Biochemist: A leucine on a strand of our target, a eukaryotic thioredoxin-dependent peroxiredoxin, meets both the backbone and the side chains of a 71-residue minibinder.

The target sequence is FKELKLTDYRGKYLVFFFYPLDFTFVCPTEIIAFGDRIEEFRSINAEVVACSVDSQFTHLAWINTPRRQGGLGPIRIPLLSDLTHQISKDYGVYLEDSGHTLRGLFIIDDKGILRQITLNDLPVGRSVDETLRLVQAFQYTDKHGEVCPAGWKPGSETVSQTDFSVNGIAGAKNCQS

The starting binder is MEIIIEINDYKEIRRFKDENGIELLISFSEDATQATINFKGKNIYKGFKIRIKDVELRKEGKVKLKIIIEQ

Here is the predicted structure of the unmutated complex.
């Protein structure tokens, strides 16, 4: 087991997301998808970390449970344990009445600046493709000052921020090709 | 700053700016199952805490979201 600090990710984009609990009815599909595709994030100088209020031992048991049995299996992203709930409270996603977290995803840039929060109420998986696209859009905007259109992919045309100001910073999710 | 969104009209991007230059742009997915908060201006994580309360994101078009930002 290793301790993780937010400052360990300076110089890289960080996708940091919370999920309610290990071993719940919530499908582990999104965590597995992020884990299986971690090299795509690392290839653009980004890292992915998942977090729940479960203990590190619960995380380990989930990793050791085969995917066909509702487990994660081997996973290539860290599962951060927030057993004290302090991280979840600091990030504003802790649900005191439930004892677990909202499904929040945080995109934090290479300077430690929070760029975006995405909240989901239903047990709908968060898209790896969408998250990759958002990180790439933010990185592109950092270098060029342009906003990315919705559905933007690397090498696609972009719109200048002045031409698309309504969809500027808020519209990183709305990048166009 | 305290931001409360309790409406059935979720199709518009909502913009909020405090006196310190912190700006939030809040949007919702077409099915209202997802809320996105984009940050502009000062570095929020260098001394701000974000609390998110009263979350209700429904396909029936109801949205309830309370965001509190404290320094």
């Amino acid at each position: 087991f290793k301790e993780l600090k937010l400052t360990d990710y300076r110089g890289k984009y960080l996708v940091f997301f919370f999920y309610p609990l290990d071993f719940t009815f919530v499908c582990p599909t999104e965590i597995i998808a992020f884990g299986d595709r971690i090299e795509e994030f690392r290839s653009i100088n980004a890292e992915v970390v998942a977090c729940s209020v479960d203990s590190q031992f619960t995380h380990l048991a989930w990793i050791n449970t085969p995917r066909r049995q509702g487990g994660l299996g081997p996973i290539r992203i860290p599962l951060l344990s927030d057993l004290t709930h302090q991280i979840s409270k600091d990030y504003g996603v802790y649900l005191e009445d439930s004892g677990h977290t909202l499904r929040g995803l945080f995109i934090i840039d290479d300077k430690g600046i929070l760029r975006q929060i995405t909240l989901n109420d239903l047990p709908v998986g968060r898209s790896v493709d969408e998250t990759l696209r958002l990180v790439q859009a933010f990185q592109y905007t950092d270098k060029h000052g342009e906003v990315c259109p919705a559905g933007w992919k690397p090498g696609s045309e972009t719109v200048s921020q002045t031409d698309f100001s309504v969809n500027g910073i808020a519209g990183a999710k709305n990048c166009q090709s | 700053m305290e931001i409360i969104i309790e409406i059935n009209d979720y199709k518009e991007i909502r913009r909020f700016k405090d006196e310190n230059g912190i700006e939030l742009l809040i949007s919702f997915s077409e099915d209202a199952t997802q809320a996105t908060i984009n940050f502009k201006g000062k570095n929020i994580y260098k001394g701000f805490k974000i609390r998110i309360k009263d979350v209700e994101l429904r396909k029936e078009g109801k949205v309830k979201l309370k965001i509190i930002i404290e320094q």

How do they fit together?

Structural biologist: That leucine is Leu119. The binder's fourth strand pairs with the target strand carrying it, while the fifth and sixth contribute side chains. Every structure and outcome here comes from computation, with no experimental measurement behind it.

Biochemist: Taking the start as our working design, what does N38M/L57K do?

Structural biologist: Binder Asn38, on the fourth strand, hydrogen-bonds to target Gln116, and Leu57, on the sixth, rests against target Leu119, Asn120 and Asp121. The variant is predicted to bind worse. It has no reliable placement, and either mutation could be responsible.

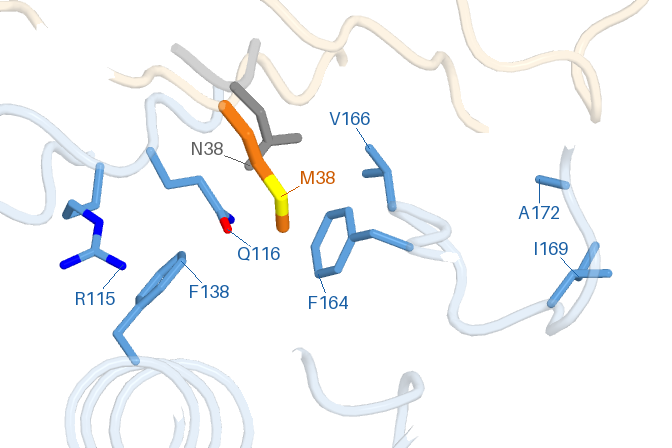
N38M near target Gln116 and Phe164, with the old side chain gray, the new one orange and target residues blue. Here and below, any dashes link polar atoms that lie close in one sampled model; the text counts only contacts that most of the models share.

Biochemist: And A35V?

Structural biologist: Binder Ala35, on the fourth strand, shares a backbone hydrogen bond with target Leu119. Valine is predicted to be tolerated, without a gain, so alanine stays. The binder shifts, keeping that bond and adding side-chain contact with Leu119.

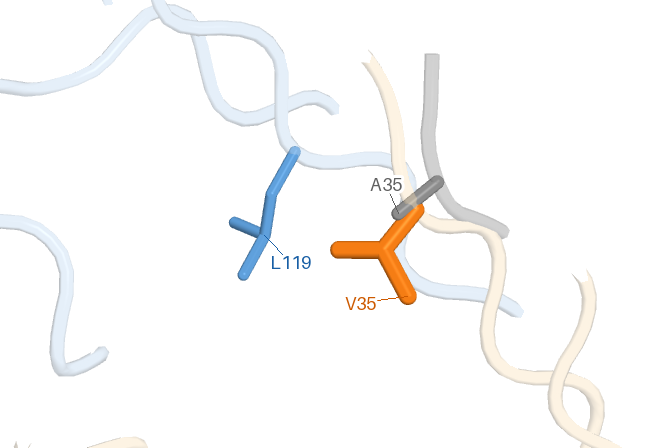
A35V beside target Leu119.

Biochemist: What about R15V?

Structural biologist: Arg15, on the binder's second strand, has no lasting target contact. Predicted binding is about the same. Valine finds no partner either, though the binder moves, bringing its Tyr45 against target Gly112 and loosening its Thr33 from target Leu122.

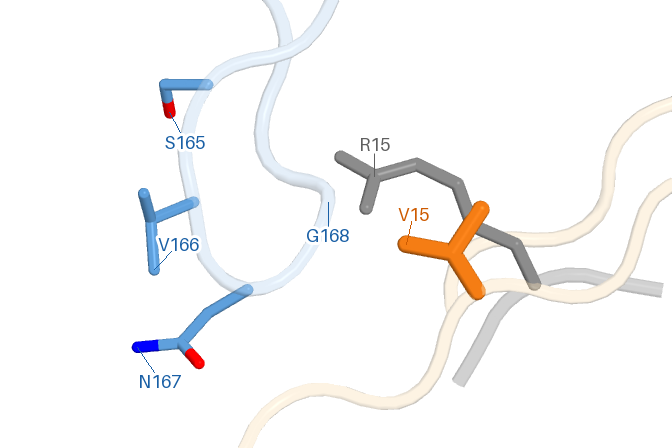
R15V with target Ser165 through Gly168.

Biochemist: How does L57E fare?

Structural biologist: This replaces the leucine lying against target Leu119, Asn120 and Asp121, and is predicted to diminish binding. No dependable arrangement emerges, but a carboxylate probably suits neither the greasy Leu119 nor the negative Asp121.

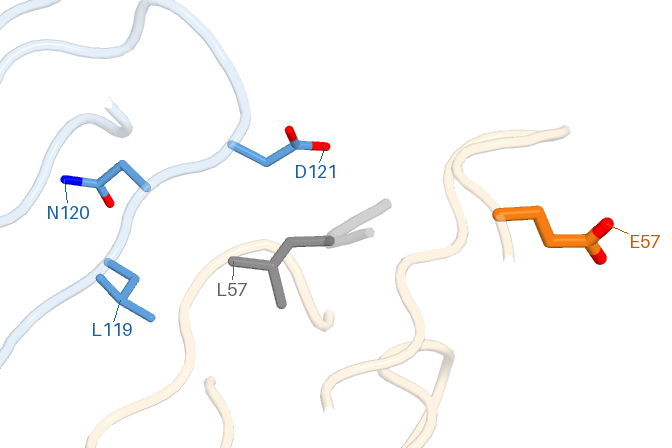
L57E laid onto the working design's pose, beside target Leu119, Asn120 and Asp121.

Biochemist: And I37N?

Structural biologist: Binder Ile37, on the fourth strand, meets target Ile117 through both backbone hydrogen bonding and side-chain packing. Asparagine is predicted to be severely damaging. Its contacts are uncertain, though a polar amide presumably replaces isoleucine's hydrophobic surface poorly.

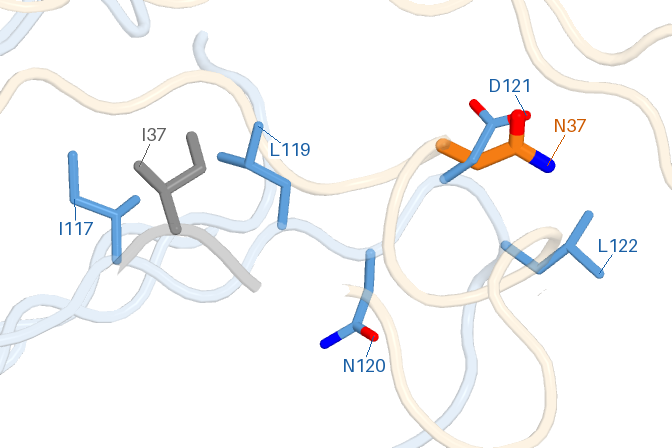
I37N overlaid on the working design's pose, with target Ile117 and Leu119.

Biochemist: What happens with E56H/L57H?

Structural biologist: On the binder's sixth strand, Glu56 holds no steady contact, while Leu57 covers target Leu119 through Asp121. The pair is predicted to bind worse and cannot be placed confidently. Losing leucine is the likelier cause, given L57E, although neither histidine is tested alone.

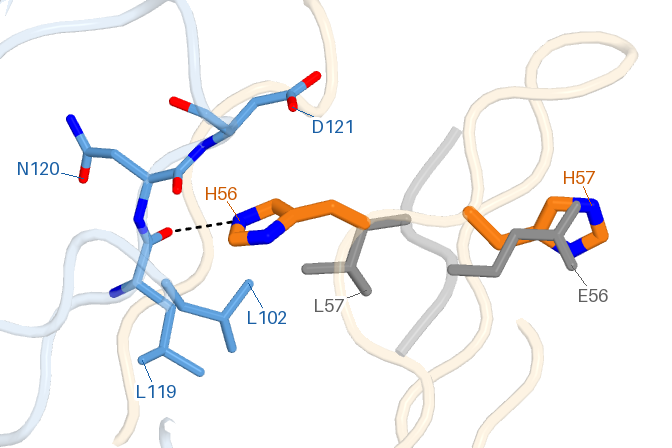
E56H/L57H with target Leu102, Leu119, Asn120 and Asp121.

Biochemist: And R15Q/K40E?

Structural biologist: Neither binder Arg15 nor Lys40, on the fourth strand, consistently touches the target in this design. The mutations are predicted to be tolerated, and the working design stands. The binder shifts, with Glu40 just grazing target Lys173.

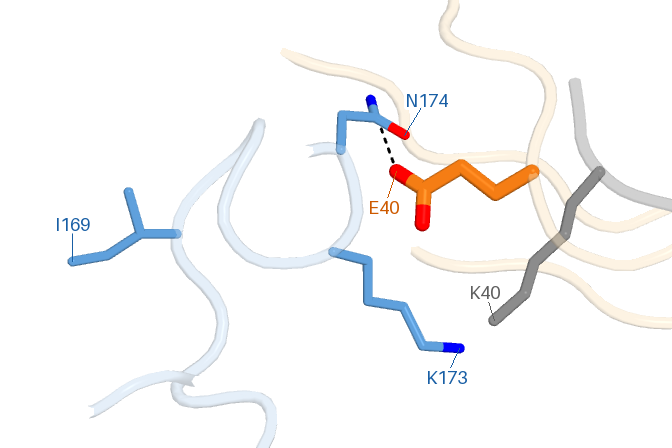
K40E with target Ile169, Lys173 and Asn174.

Biochemist: What does I37E do?

Structural biologist: It removes the isoleucine packed against target Ile117, and is predicted to bind far worse. There is no trustworthy placement. Together with I37N, it suggests that this position needs a hydrophobic side chain, since burying polar groups costs them their contact with water.

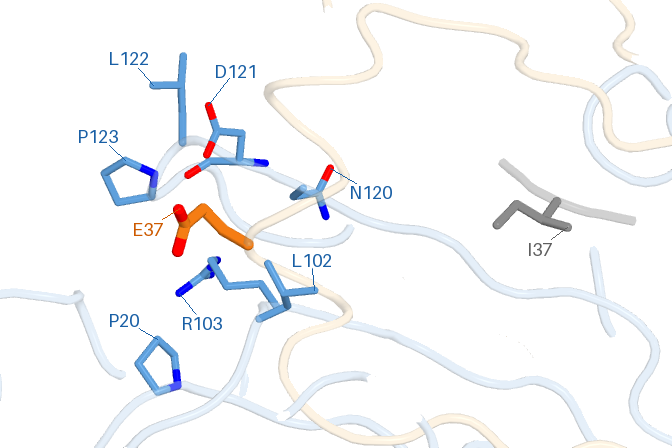
I37E superimposed on the working design's pose, with target Leu102, Arg103 and Asn120 through Pro123.

Biochemist: How about L25Y/A35W?

Structural biologist: Binder Leu25, on the third strand, lacks a steady partner, and Ala35 pairs with the backbone of target Leu119. This variant is predicted to diminish binding sharply. Its geometry is unresolved. Tryptophan may crowd the paired strands, but the tyrosine could also contribute.

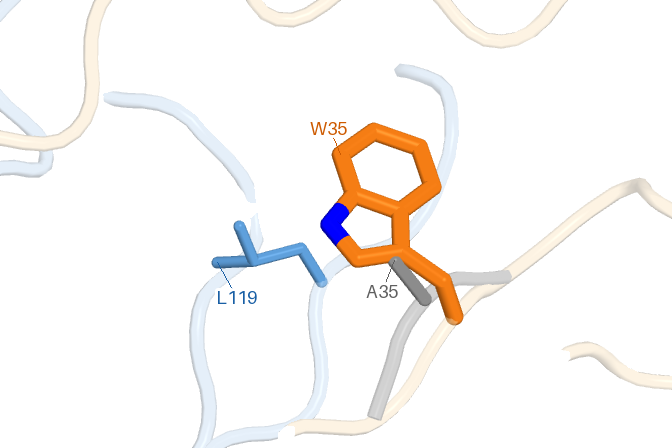
A35W beside target Leu119.

Biochemist: And F39A/I52L?

Structural biologist: Binder Phe39, on the fourth strand, contacts target Leu114, Arg115 and Ile117. Ile52, on the fifth, touches target Leu119 and shares a backbone bond with Gly92. The pair is predicted to boost binding and becomes the working design.

Ala39 retains the Leu114 contact and a backbone bond to Arg115, while Leu52 keeps Leu119 but loses the Gly92 bond. The binder resettles, its Tyr45 reaching target Leu6, Thr7 and Arg10, and its Asn38 no longer packing against Gln116. That repositioning may explain the gain, but neither mutation can be credited alone.

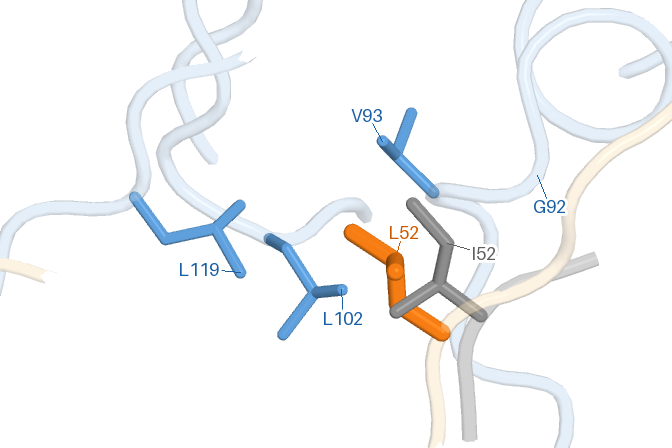
I52L among target Gly92, Val93, Leu102 and Leu119.

Biochemist: What does R58G do on that background?

Structural biologist: Arg58, on the binder's sixth strand, has no stable contact. Predicted binding is essentially unchanged, so arginine stays. Glycine brushes target Asp121, and a shift costs the packing of binder Thr33 against Leu122 and of Tyr45 against Thr7.

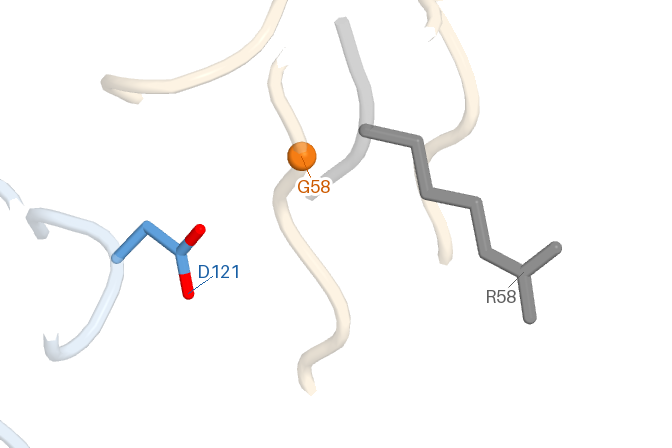
R58G near target Asp121.

Biochemist: And A35L?

Structural biologist: Binder Ala35 now nestles against target Leu119 as well as bonding to its backbone. Leucine is predicted to be highly damaging. Both interactions survive, but the binder moves, and its Leu57, Thr33 and Tyr45 lose their packing against target Leu119, Leu122 and Thr7, respectively. Valine's earlier tolerance suggests there is room for only a small side chain.

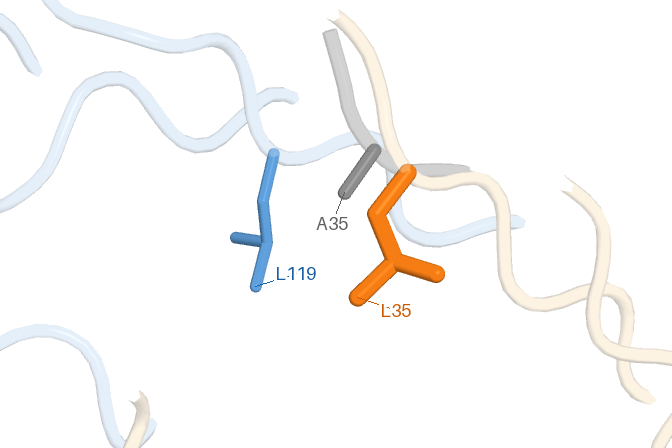
A35L beside target Leu119.

Biochemist: What about K42I?

Structural biologist: Lys42, in a binder loop, makes a backbone hydrogen bond with target Leu114. Isoleucine is predicted to be advantageous and joins the working design. It keeps the bond and packs against Leu114, plausibly a better hydrophobic match. Binder Ile50 also gains backbone bonds to target Asp90 and Gly92 and contact with Ile117, while Tyr45 leaves target Leu6.

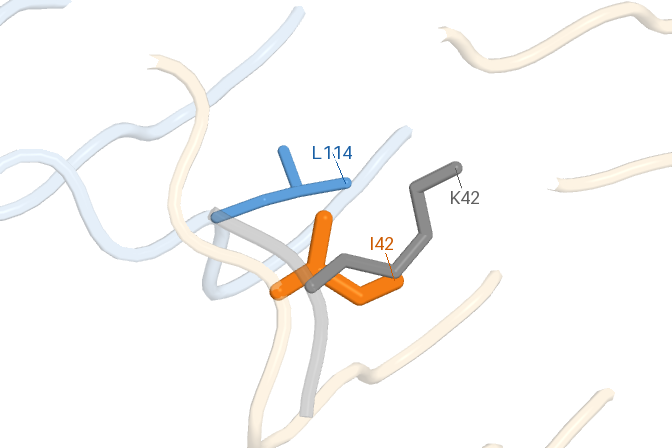
K42I beside target Leu114.

Biochemist: How does R15L/K40Q fare?

Structural biologist: Binder Arg15 still has no steady partner, but Lys40 now forms a salt bridge with target Glu146. The variant is predicted to bind far worse. Leu15 stays unengaged, and Gln40 only skims target Ile113, Leu114 and Arg115. As the binder shifts, its Ile37 loses packing against Ile117, though its Arg58 reaches Asp121. Losing the bridge may be the cause, which would fit Lys40 being replaceable before the bridge forms, but R15L cannot be excluded.

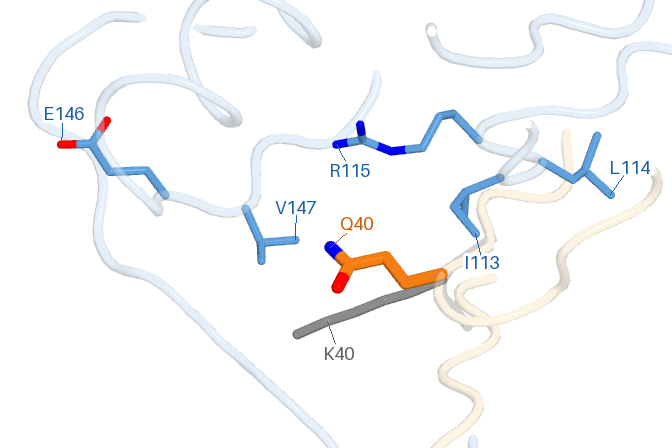
K40Q with target Ile113, Leu114, Arg115 and Glu146.

Biochemist: And S27E?

Structural biologist: Ser27, on the binder's third strand, makes no persistent target contact. Glutamate is predicted to leave binding much as it is. It finds no partner either and is not kept.

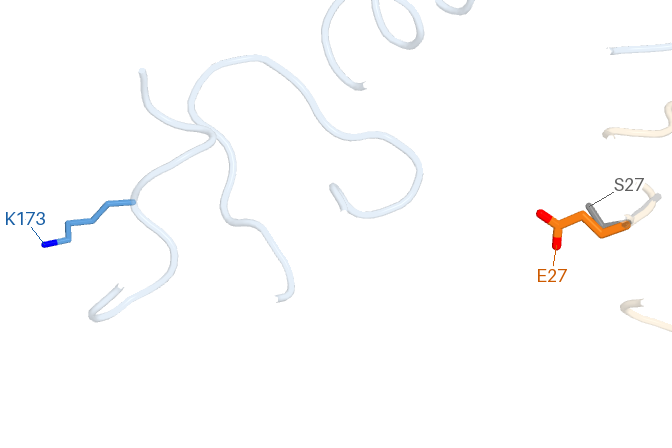
S27E with target Lys173.

Biochemist: What does I44L do?

Structural biologist: Ile44, in the binder loop, touches target Leu6, Ile108 and Gly112, with a backbone bond to that glycine. Leucine is predicted to boost binding and is carried forward. It keeps the bond and the Leu6 and Ile108 contacts while reaching target Tyr91 and Leu114, and binder Tyr45 regains Leu6. Branching farther from the backbone probably fits this hydrophobic patch better.

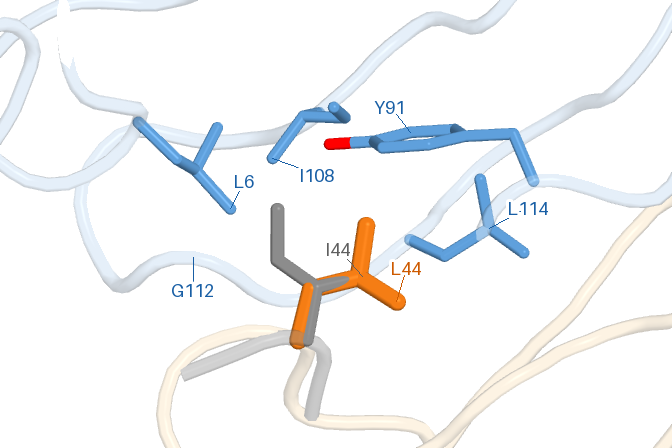
I44L among target Leu6, Tyr91, Ile108, Gly112 and Leu114.

Biochemist: Which design is best overall?

Structural biologist: The one carrying F39A/K42I/I44L/I52L, which is predicted to bind far better than the start and has a confidently modelled interface.

Its sequence is MEIIIEINDYKEIRRFKDENGIELLISFSEDATQATINAKGINLYKGFKIRLKDVELRKEGKVKLKIIIEQ

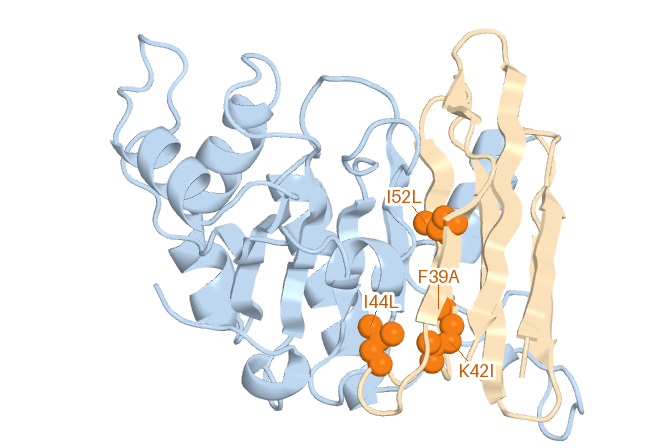
The final complex, with the target pale blue, the binder pale orange and side chains that differ from the start as orange spheres.

Biochemist: So what does this target want from a binder?

Structural biologist: The predictions favor backbone pairing with target Arg115, Ile117 and Leu119, flanked by hydrophobic side chains. On the binder, that means Ile37 against target Ile117, Leu57 against Leu119, Ile42 against Leu114, and Leu44 in the patch around Leu6, Tyr91 and Ile108. They also favor Ala39 and Leu52 as a pair, and Lys40 where it can reach target Glu146. They disfavor polar or charged residues at binder positions 37 and 57, and side chains bulkier than valine at position 35.